# Designing a minibinder for an EVE domain

How can a small helical protein grip a surface where acidic side chains and threonine hydroxyls lie among a few greasy groups? Polar atoms need partners to replace the water they lose, while hydrocarbon needs a close fit. This site belongs to an EVE domain-containing protein from Prymnesiaceae, and the binder has 70 residues. Every structure and outcome here is computed, with nothing measured in an experiment.

Target: MGKRKLATALAAGCAATVACPAASGAAAPPAACWLLKSEPHDYSIAQESLAVDRTTTWDGVRSTAARARLRAMRVGERCLFYHSSCKQIGVAGEALVRRTAYPDPADGEWLVVDIEFAEDWGEVVSLSTLKEHREGALKGLALFTNPRLSVQPVSPEHYEFILSLRGRCVSQEQAA

Starting binder: QYSPEQRAAIANQERLFEEIKARIASLSPERRNKFLKRRIKRLQYAVARDPDNPAKQQALVAAKREYESQ

Predicted complex (target, then binder):
């Protein structure tokens, strides 16, 4: 009777090969994506692209809510790199969680994560552009409901929609 | 005495820093100093993650040297 549970068991078991694709089944834990706010005068996506090992330690997160988000991160989860408090507010690129939360070696009271550079988009998907979709494809995005949270969860669906806004919002119906 | 992999990593970091210096050369002295201070802080974290990594050590030394020369 056991249908080939091996495939489902691999999704749940010690699939040593880990990182097996999300296609392992609908029962996979909800993938989480993130949005990280940074003031580009302090630290920009361009500076992240130049980091040694393309990795930085994300420090300075003090609020209880934002630290709870750091604790929830897993290695390999995708991050939107959001520029705040600047002329072009919005999402400027992407990064990956490289190391989950650990005590800040410079101040052991606080937690840090390590963030690896993924892509500098070269342009910003502006906050005003994102707001155009607030009642549609981006409904419920934490950027709108909790704008002060410096580390925010983003659903994979929202994440992919934001990616589709890059550049000139070329219609997906546009044939090559 | 560095391994071939370590030598390659060191050389890559040297090349990257030359690109960085060229990129920030057009900034005002105050902005260049702020950039270098932030880079030093980030490199200190990088060294702390991997204390025996000569490429990271060399990158930190280079950034500090450039900052001191401003």
């Amino acid at each position: 009777m056991g249908k080939r549970k091996l495939a489902t068991a691999l999704a749940a078991g010690c699939a040593a090969t880990v990182a097996c694709p999300a296609a392992s089944g609908a029962a996979a834990p909800p993938a989480a994506c993130w949005l990280l706010k940074s003031e580009p005068h302090d630290y920009s996506i361009a500076q992240e692209s130049l980091a040694v090992d393309r990795t930085t330690t994300w420090d300075g997160v003090r609020s209880t809510a934002a630290r709870a988000r750091l604790r929830a991160m897993r290695v390999g989860e995708r991050c939107l790199f959001y520029h705040s408090s600047c002329k072009q507010i919005g999402v400027a690129g992407e990064a990956l969680v490289r190391r989950t939360a650990y005590p800040d070696p410079a101040d052991g009271e606080w937690l840090v994560v390590d963030i690896e550079f993924a892509e500098d988009w070269g342009e910003v998907v502006s906050l005003s552009t994102l707001k155009e979709h607030r009642e549609g494809a981006l409904k419920g995005l934490a950027l709108f409901t909790n704008p002060r949270l410096s580390v925010q969860p983003v659903s994979p669906e929202h994440y992919e929609f934001i990616l589709s806004l890059r550049g000139r919002c070329v219609s997906q119906e546009q044939a090559a | 005495q560095y391994s071939p992999e370590q030598r390659a990593a060191i050389a890559n970091q040297e090349r990257l820093f030359e690109e960085i210096k060229a990129r920030i050369a057009s900034l005002s002295p105050e902005r260049r100093n702020k950039f270098l201070k932030r880079r030093i802080k980030r490199l200190q974290y990088a060294v702390a993650r991997d204390p025996d990594n000569p490429a990271k050590q060399q990158a930190l030394v280079a950034a500090k040297r450039e900052y001191e020369s401003q």

Mutations are always in the binder. Each step is compared with the baseline, the best design so far.

## Step 1: Q13→E / K41→M

Problem: Binder Q13, in helix 1, rests against target V52; binder K41, in helix 2, forms a salt bridge with target D59. Would adopting Q13→E / K41→M improve predicted binding?

Solution: No, a large setback, with no reliable pose. Methionine cannot form the salt bridge, a plausible cause, but this step cannot separate the mutations.

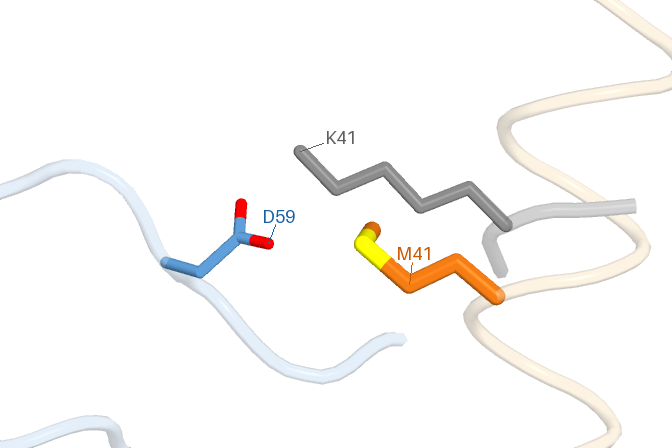
K41→M beside target D59, with the old side chain gray, the new one orange and target residues blue. The close-ups each come from a single predicted structure, whose polar contacts are dashed; the discussion ignores those that don't recur across predictions.

## Step 2: Q13→E

Problem: If the baseline acquires only Q13→E, at the contact with target V52, which way would predicted binding move?

Solution: Probably nowhere. The similarly shaped glutamate still meets target V52. This points to K41→M, alone or in combination, as the trouble in step 1. The baseline stands.

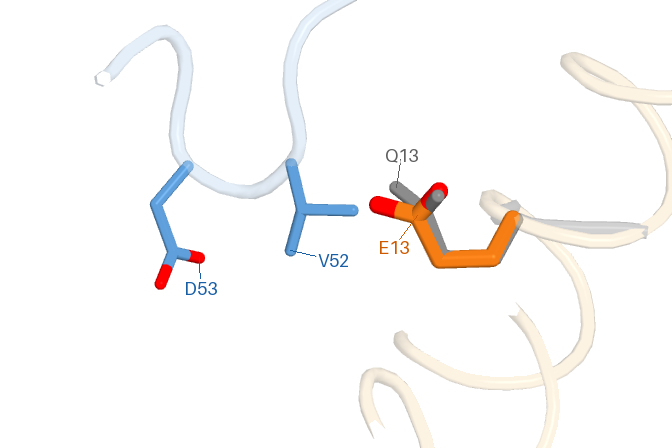
Q13→E with target V52 and D53.

## Step 3: R49→H

Problem: Binder R49, in a loop, lies against target T55 and hydrogen-bonds to its backbone and to target T57. Does R49→H improve predicted affinity?

Solution: No, it drops sharply, and no dependable pose emerges. Histidine, shorter and mostly neutral, probably cannot span those partners.

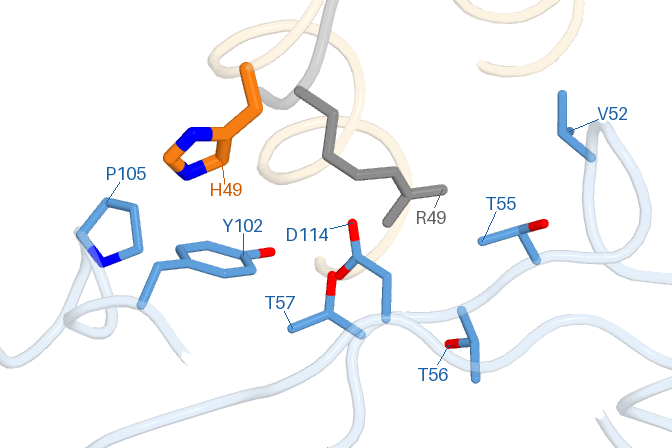
R49→H amid target residues including T55 and T57.

## Step 4: R49→L

Problem: R49→L puts hydrocarbon at the same contact with target T55 and T57. Is predicted binding up, down or flat?

Solution: Far down, again without a trustworthy pose. Leucine's side chain cannot hydrogen-bond. Both replacements suggest a need for arginine's reach and charged tip.

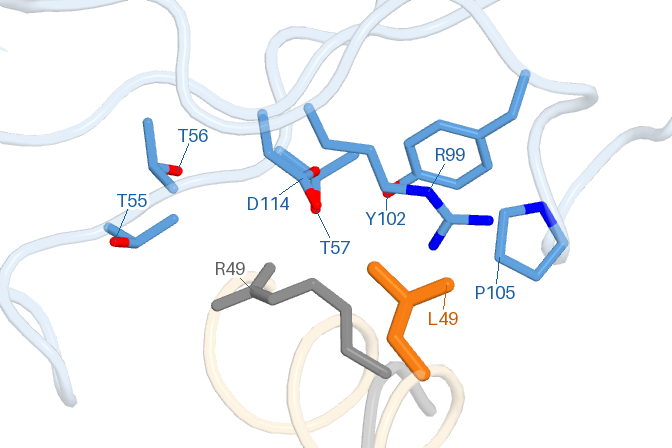
R49→L amid target residues including T55, T57 and D114.

## Step 5: L16→I

Problem: Binder L16, in helix 1, leans on target L50. Would switching to L16→I improve predicted binding?

Solution: Yes, an improvement, and I16 joins the baseline. It touches the same leucine, so the contacts offer little explanation; branching nearer the backbone may fit better.

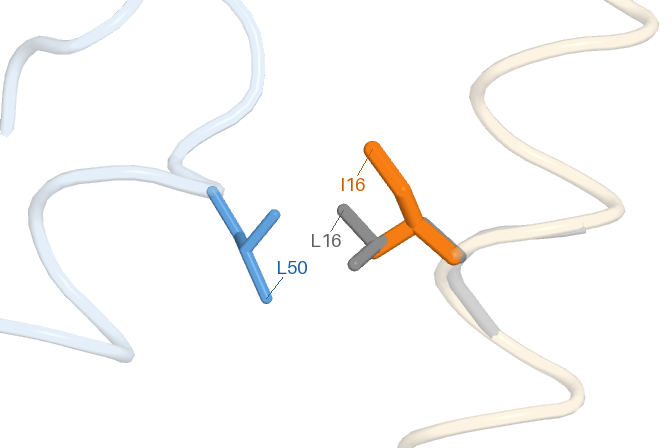
L16→I against target L50.

## Step 6: R39→Y

Problem: Binder R39, in helix 2, has no persistent target contact. Where would R39→Y send predicted binding?

Solution: Upward, most likely, and Y39 is kept. It has no lasting contact either, but binder R42 gains a hydrogen bond to the backbone of target D42. The benefit may be indirect.

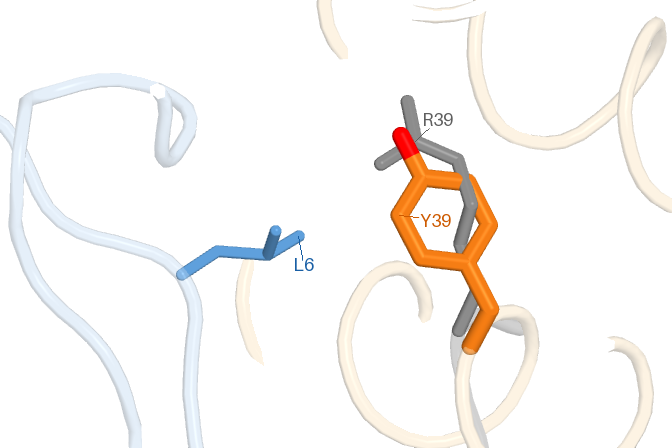
R39→Y with target L6.

## Step 7: Y45→I

Problem: Binder Y45, in helix 2, lies against target T57, D59, D104, P105 and A106, hydrogen-bonding to both aspartates. Does Y45→I raise predicted affinity?

Solution: Yes, it improves, and I45 is carried forward. Isoleucine touches target T57 and P105, and the pose shifts. Binder E19 and I20 reach target L50 and binder L27 reaches target H41, while binder R38 and R42 lose their bonds to target D42. The new packing apparently outweighs the lost polar contacts.

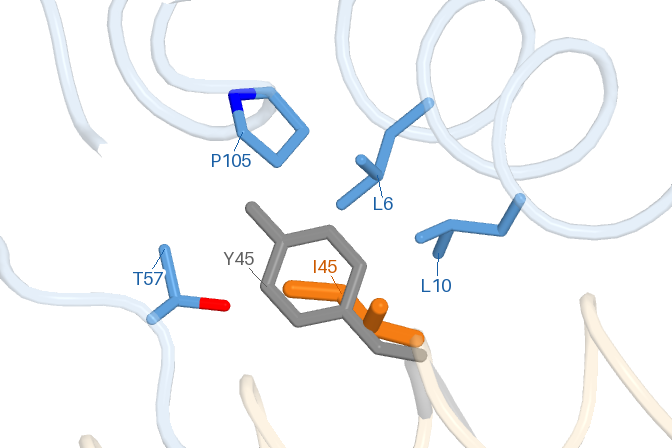
Y45→I with target residues including T57 and P105.

## Step 8: R31→H / A46→L

Problem: In helix 2, binder R31 packs and hydrogen-bonds with target H41 and forms a salt bridge with target D42. Binder A46 grazes target V52 and D53. After R31→H / A46→L, is predicted binding up, down or flat?

Solution: Flat, so the baseline stays. H31 only brushes target H41, and L46 adds no firm contact. In a shifted pose, binder R23 and F35 replace I16 and E19 on target L50, binder R38 meets target Y43, and binder L27 leaves target H41. Gains and losses seem to cancel.

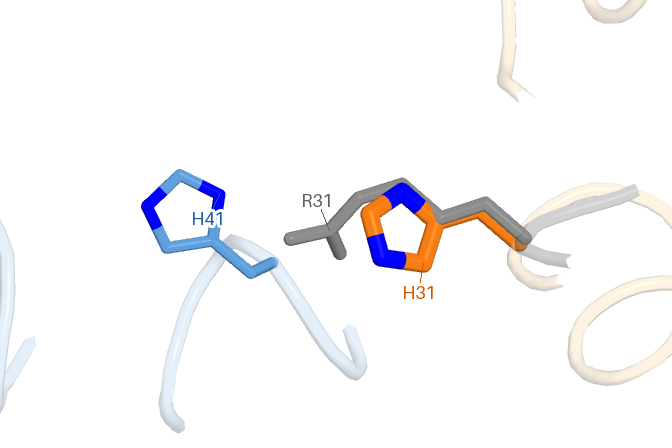
R31→H beside target H41.

## Step 9: I16→M

Problem: Binder I16 sits against target L50. Would the I16→M variant improve predicted binding?

Solution: No, a major setback, with no convincing pose. Leucine and isoleucine both serve here, so a branched side chain may suit better than long, flexible methionine.

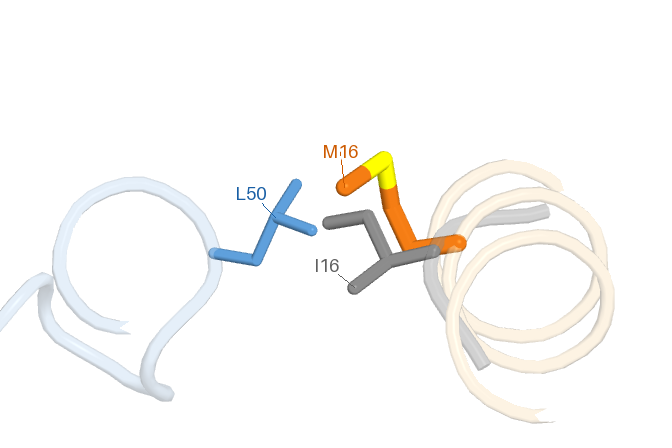
I16→M near target L50.

## Step 10: F35→L

Problem: Binder F35, in helix 2, rests on target Q47. Which way would F35→L move predicted binding?

Solution: Steeply downward, most likely; the model finds no reliable pose. With the surrounding residues as they are, the smaller leucine may not replace the ring's packing.

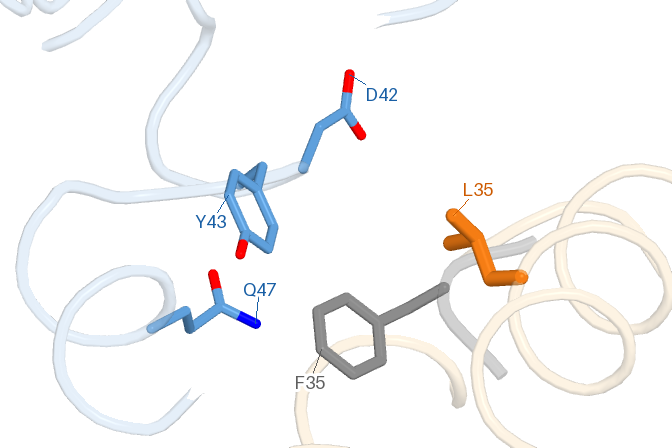
F35→L with target D42, Y43 and Q47.

## Step 11: R31→H

Problem: Binder R31 engages target H41 and D42. Does R31→H by itself improve predicted affinity?

Solution: No, it falls greatly, leaving no dependable pose. Losing the salt bridge is a likely cause. A46→L therefore seems to compensate in step 8, though its slight contacts do not show how.

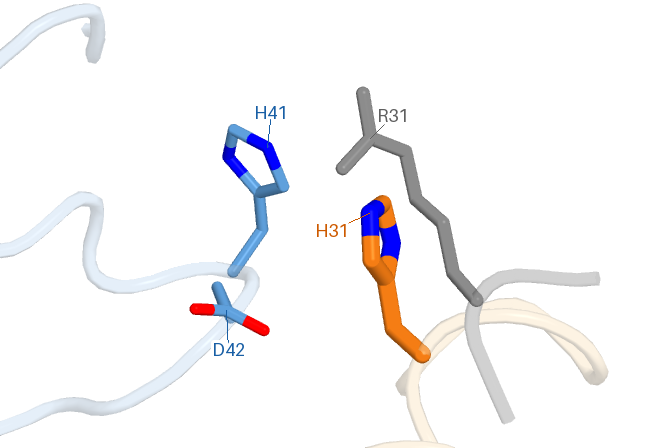
R31→H with target H41 and D42.

## Step 12: Q13→E

Problem: In the present baseline, binder Q13 has no regular target contact. Is predicted binding up, down or flat after Q13→E?

Solution: Down. E13 lies near target D53, and the pose shifts: binder I16 and E19 leave target L50, despite new contacts from binder R23, R31 and R38. Charge repulsion may now penalize a mutation that was harmless in step 2's pose.

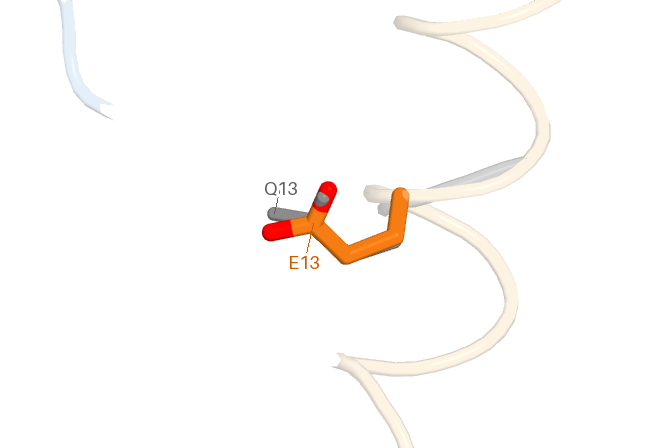
Q13→E, with no target residue near enough to draw.

## Step 13: I45→L

Problem: Binder I45 nestles against target T57 and P105. Would adopting I45→L improve predicted binding?

Solution: No, a large setback. Leucine merely skims target D59 and A106. The shifted pose breaks salt bridges from binder R38 to target D59 and binder K41 to target D104. Tyrosine and isoleucine both reach target T57 and P105, suggesting that this packing matters more than greasiness alone.

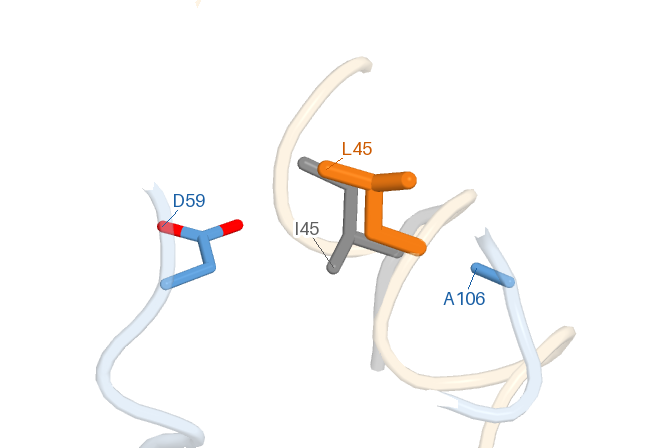
I45→L with target D59 and A106.

## Step 14: R31→K

Problem: Binder R31 bonds to target H41 and D42. Where would R31→K, which keeps the charge, take predicted binding?

Solution: Far downward, most likely, with no credible pose. Charge seems insufficient: arginine's broad, flat tip may engage both partners as neither lysine nor histidine can.

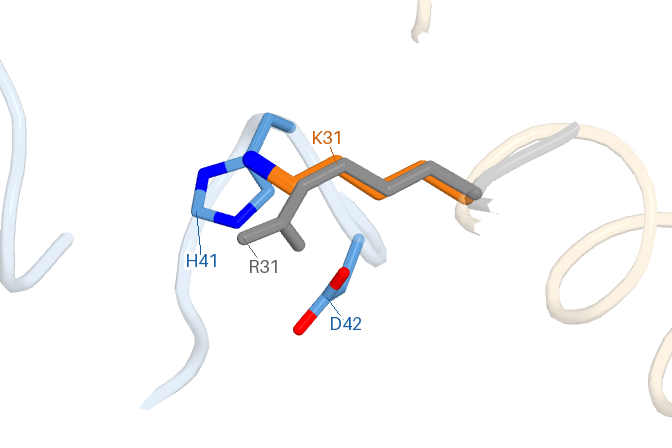
R31→K near target H41 and D42.

## Step 15: F35→L / R42→D

Problem: Binder F35 touches target Q47. Binder R42, also in helix 2, hydrogen-bonds to target T56 and the T57 backbone, and forms a salt bridge with target D59. Does F35→L / R42→D raise predicted affinity?

Solution: Yes, it improves, and both are kept. L35 contacts target Y43 and Q47. Binder D42 gives up the salt bridge but hydrogen-bonds to both threonines and the T57 backbone. Binder R38 gains target Y43, T56 and the T57 backbone, while binder L27 loses target H41. Since F35→L alone fares badly, R42→D appears to rescue it, perhaps by making room for R38. R42→D alone is untested.

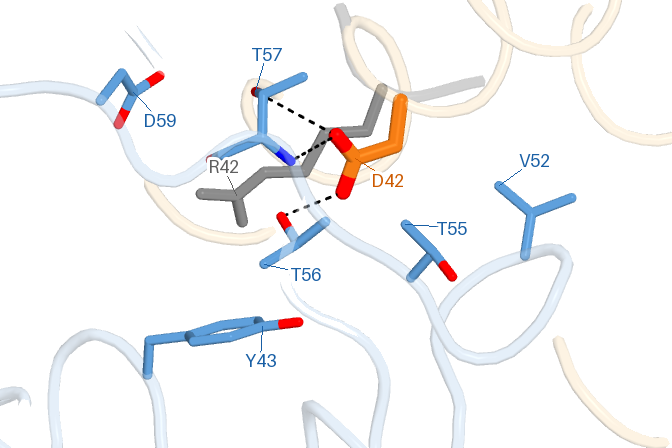
R42→D amid target residues including T56, T57 and D59.

## The resulting design

The best design carries L16→I / F35→L / R39→Y / R42→D / Y45→I. It is predicted to bind far better than the start, with a confidently modelled interface.

Final binder: QYSPEQRAAIANQERIFEEIKARIASLSPERRNKLLKRYIKDLQIAVARDPDNPAKQQALVAAKREYESQ

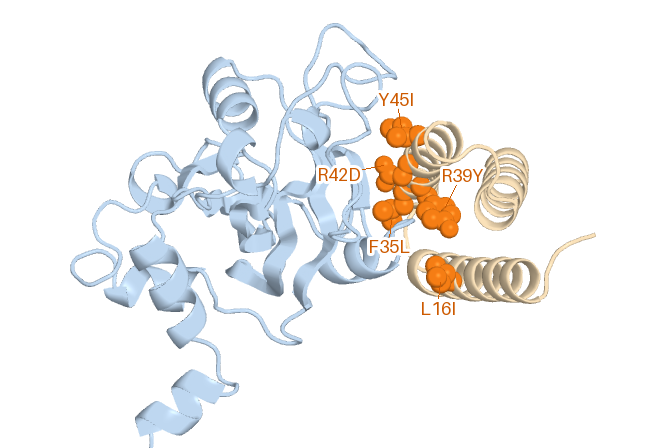
The final complex, with the target pale blue, the binder pale orange and changed side chains as orange spheres.

## What this target wants

The predictions favor branched hydrocarbon of particular shapes: binder I16, alongside I20, on target L50, and binder I45 on target T57 and P105. Binder L35 suits target Y43 and Q47 when accompanied by binder D42, which bonds to target T56 and T57. Tyrosine is favored at binder position 39, perhaps indirectly.

They also favor long, positive side chains facing the target's acids. In the final model, binder K34 pairs with target D42, binder R38 with target D59, binder K41 with target D59 and D104, and binder K56 with target D53. Arginine is preferred at binder position 31, against target H41, and at 49, which now reaches target Y102 and D114.

The predictions discourage methionine at binder position 16, leucine at 45, glutamate at 13 in the later pose, replacing either of those arginines alone, and probably removing the charge at 41.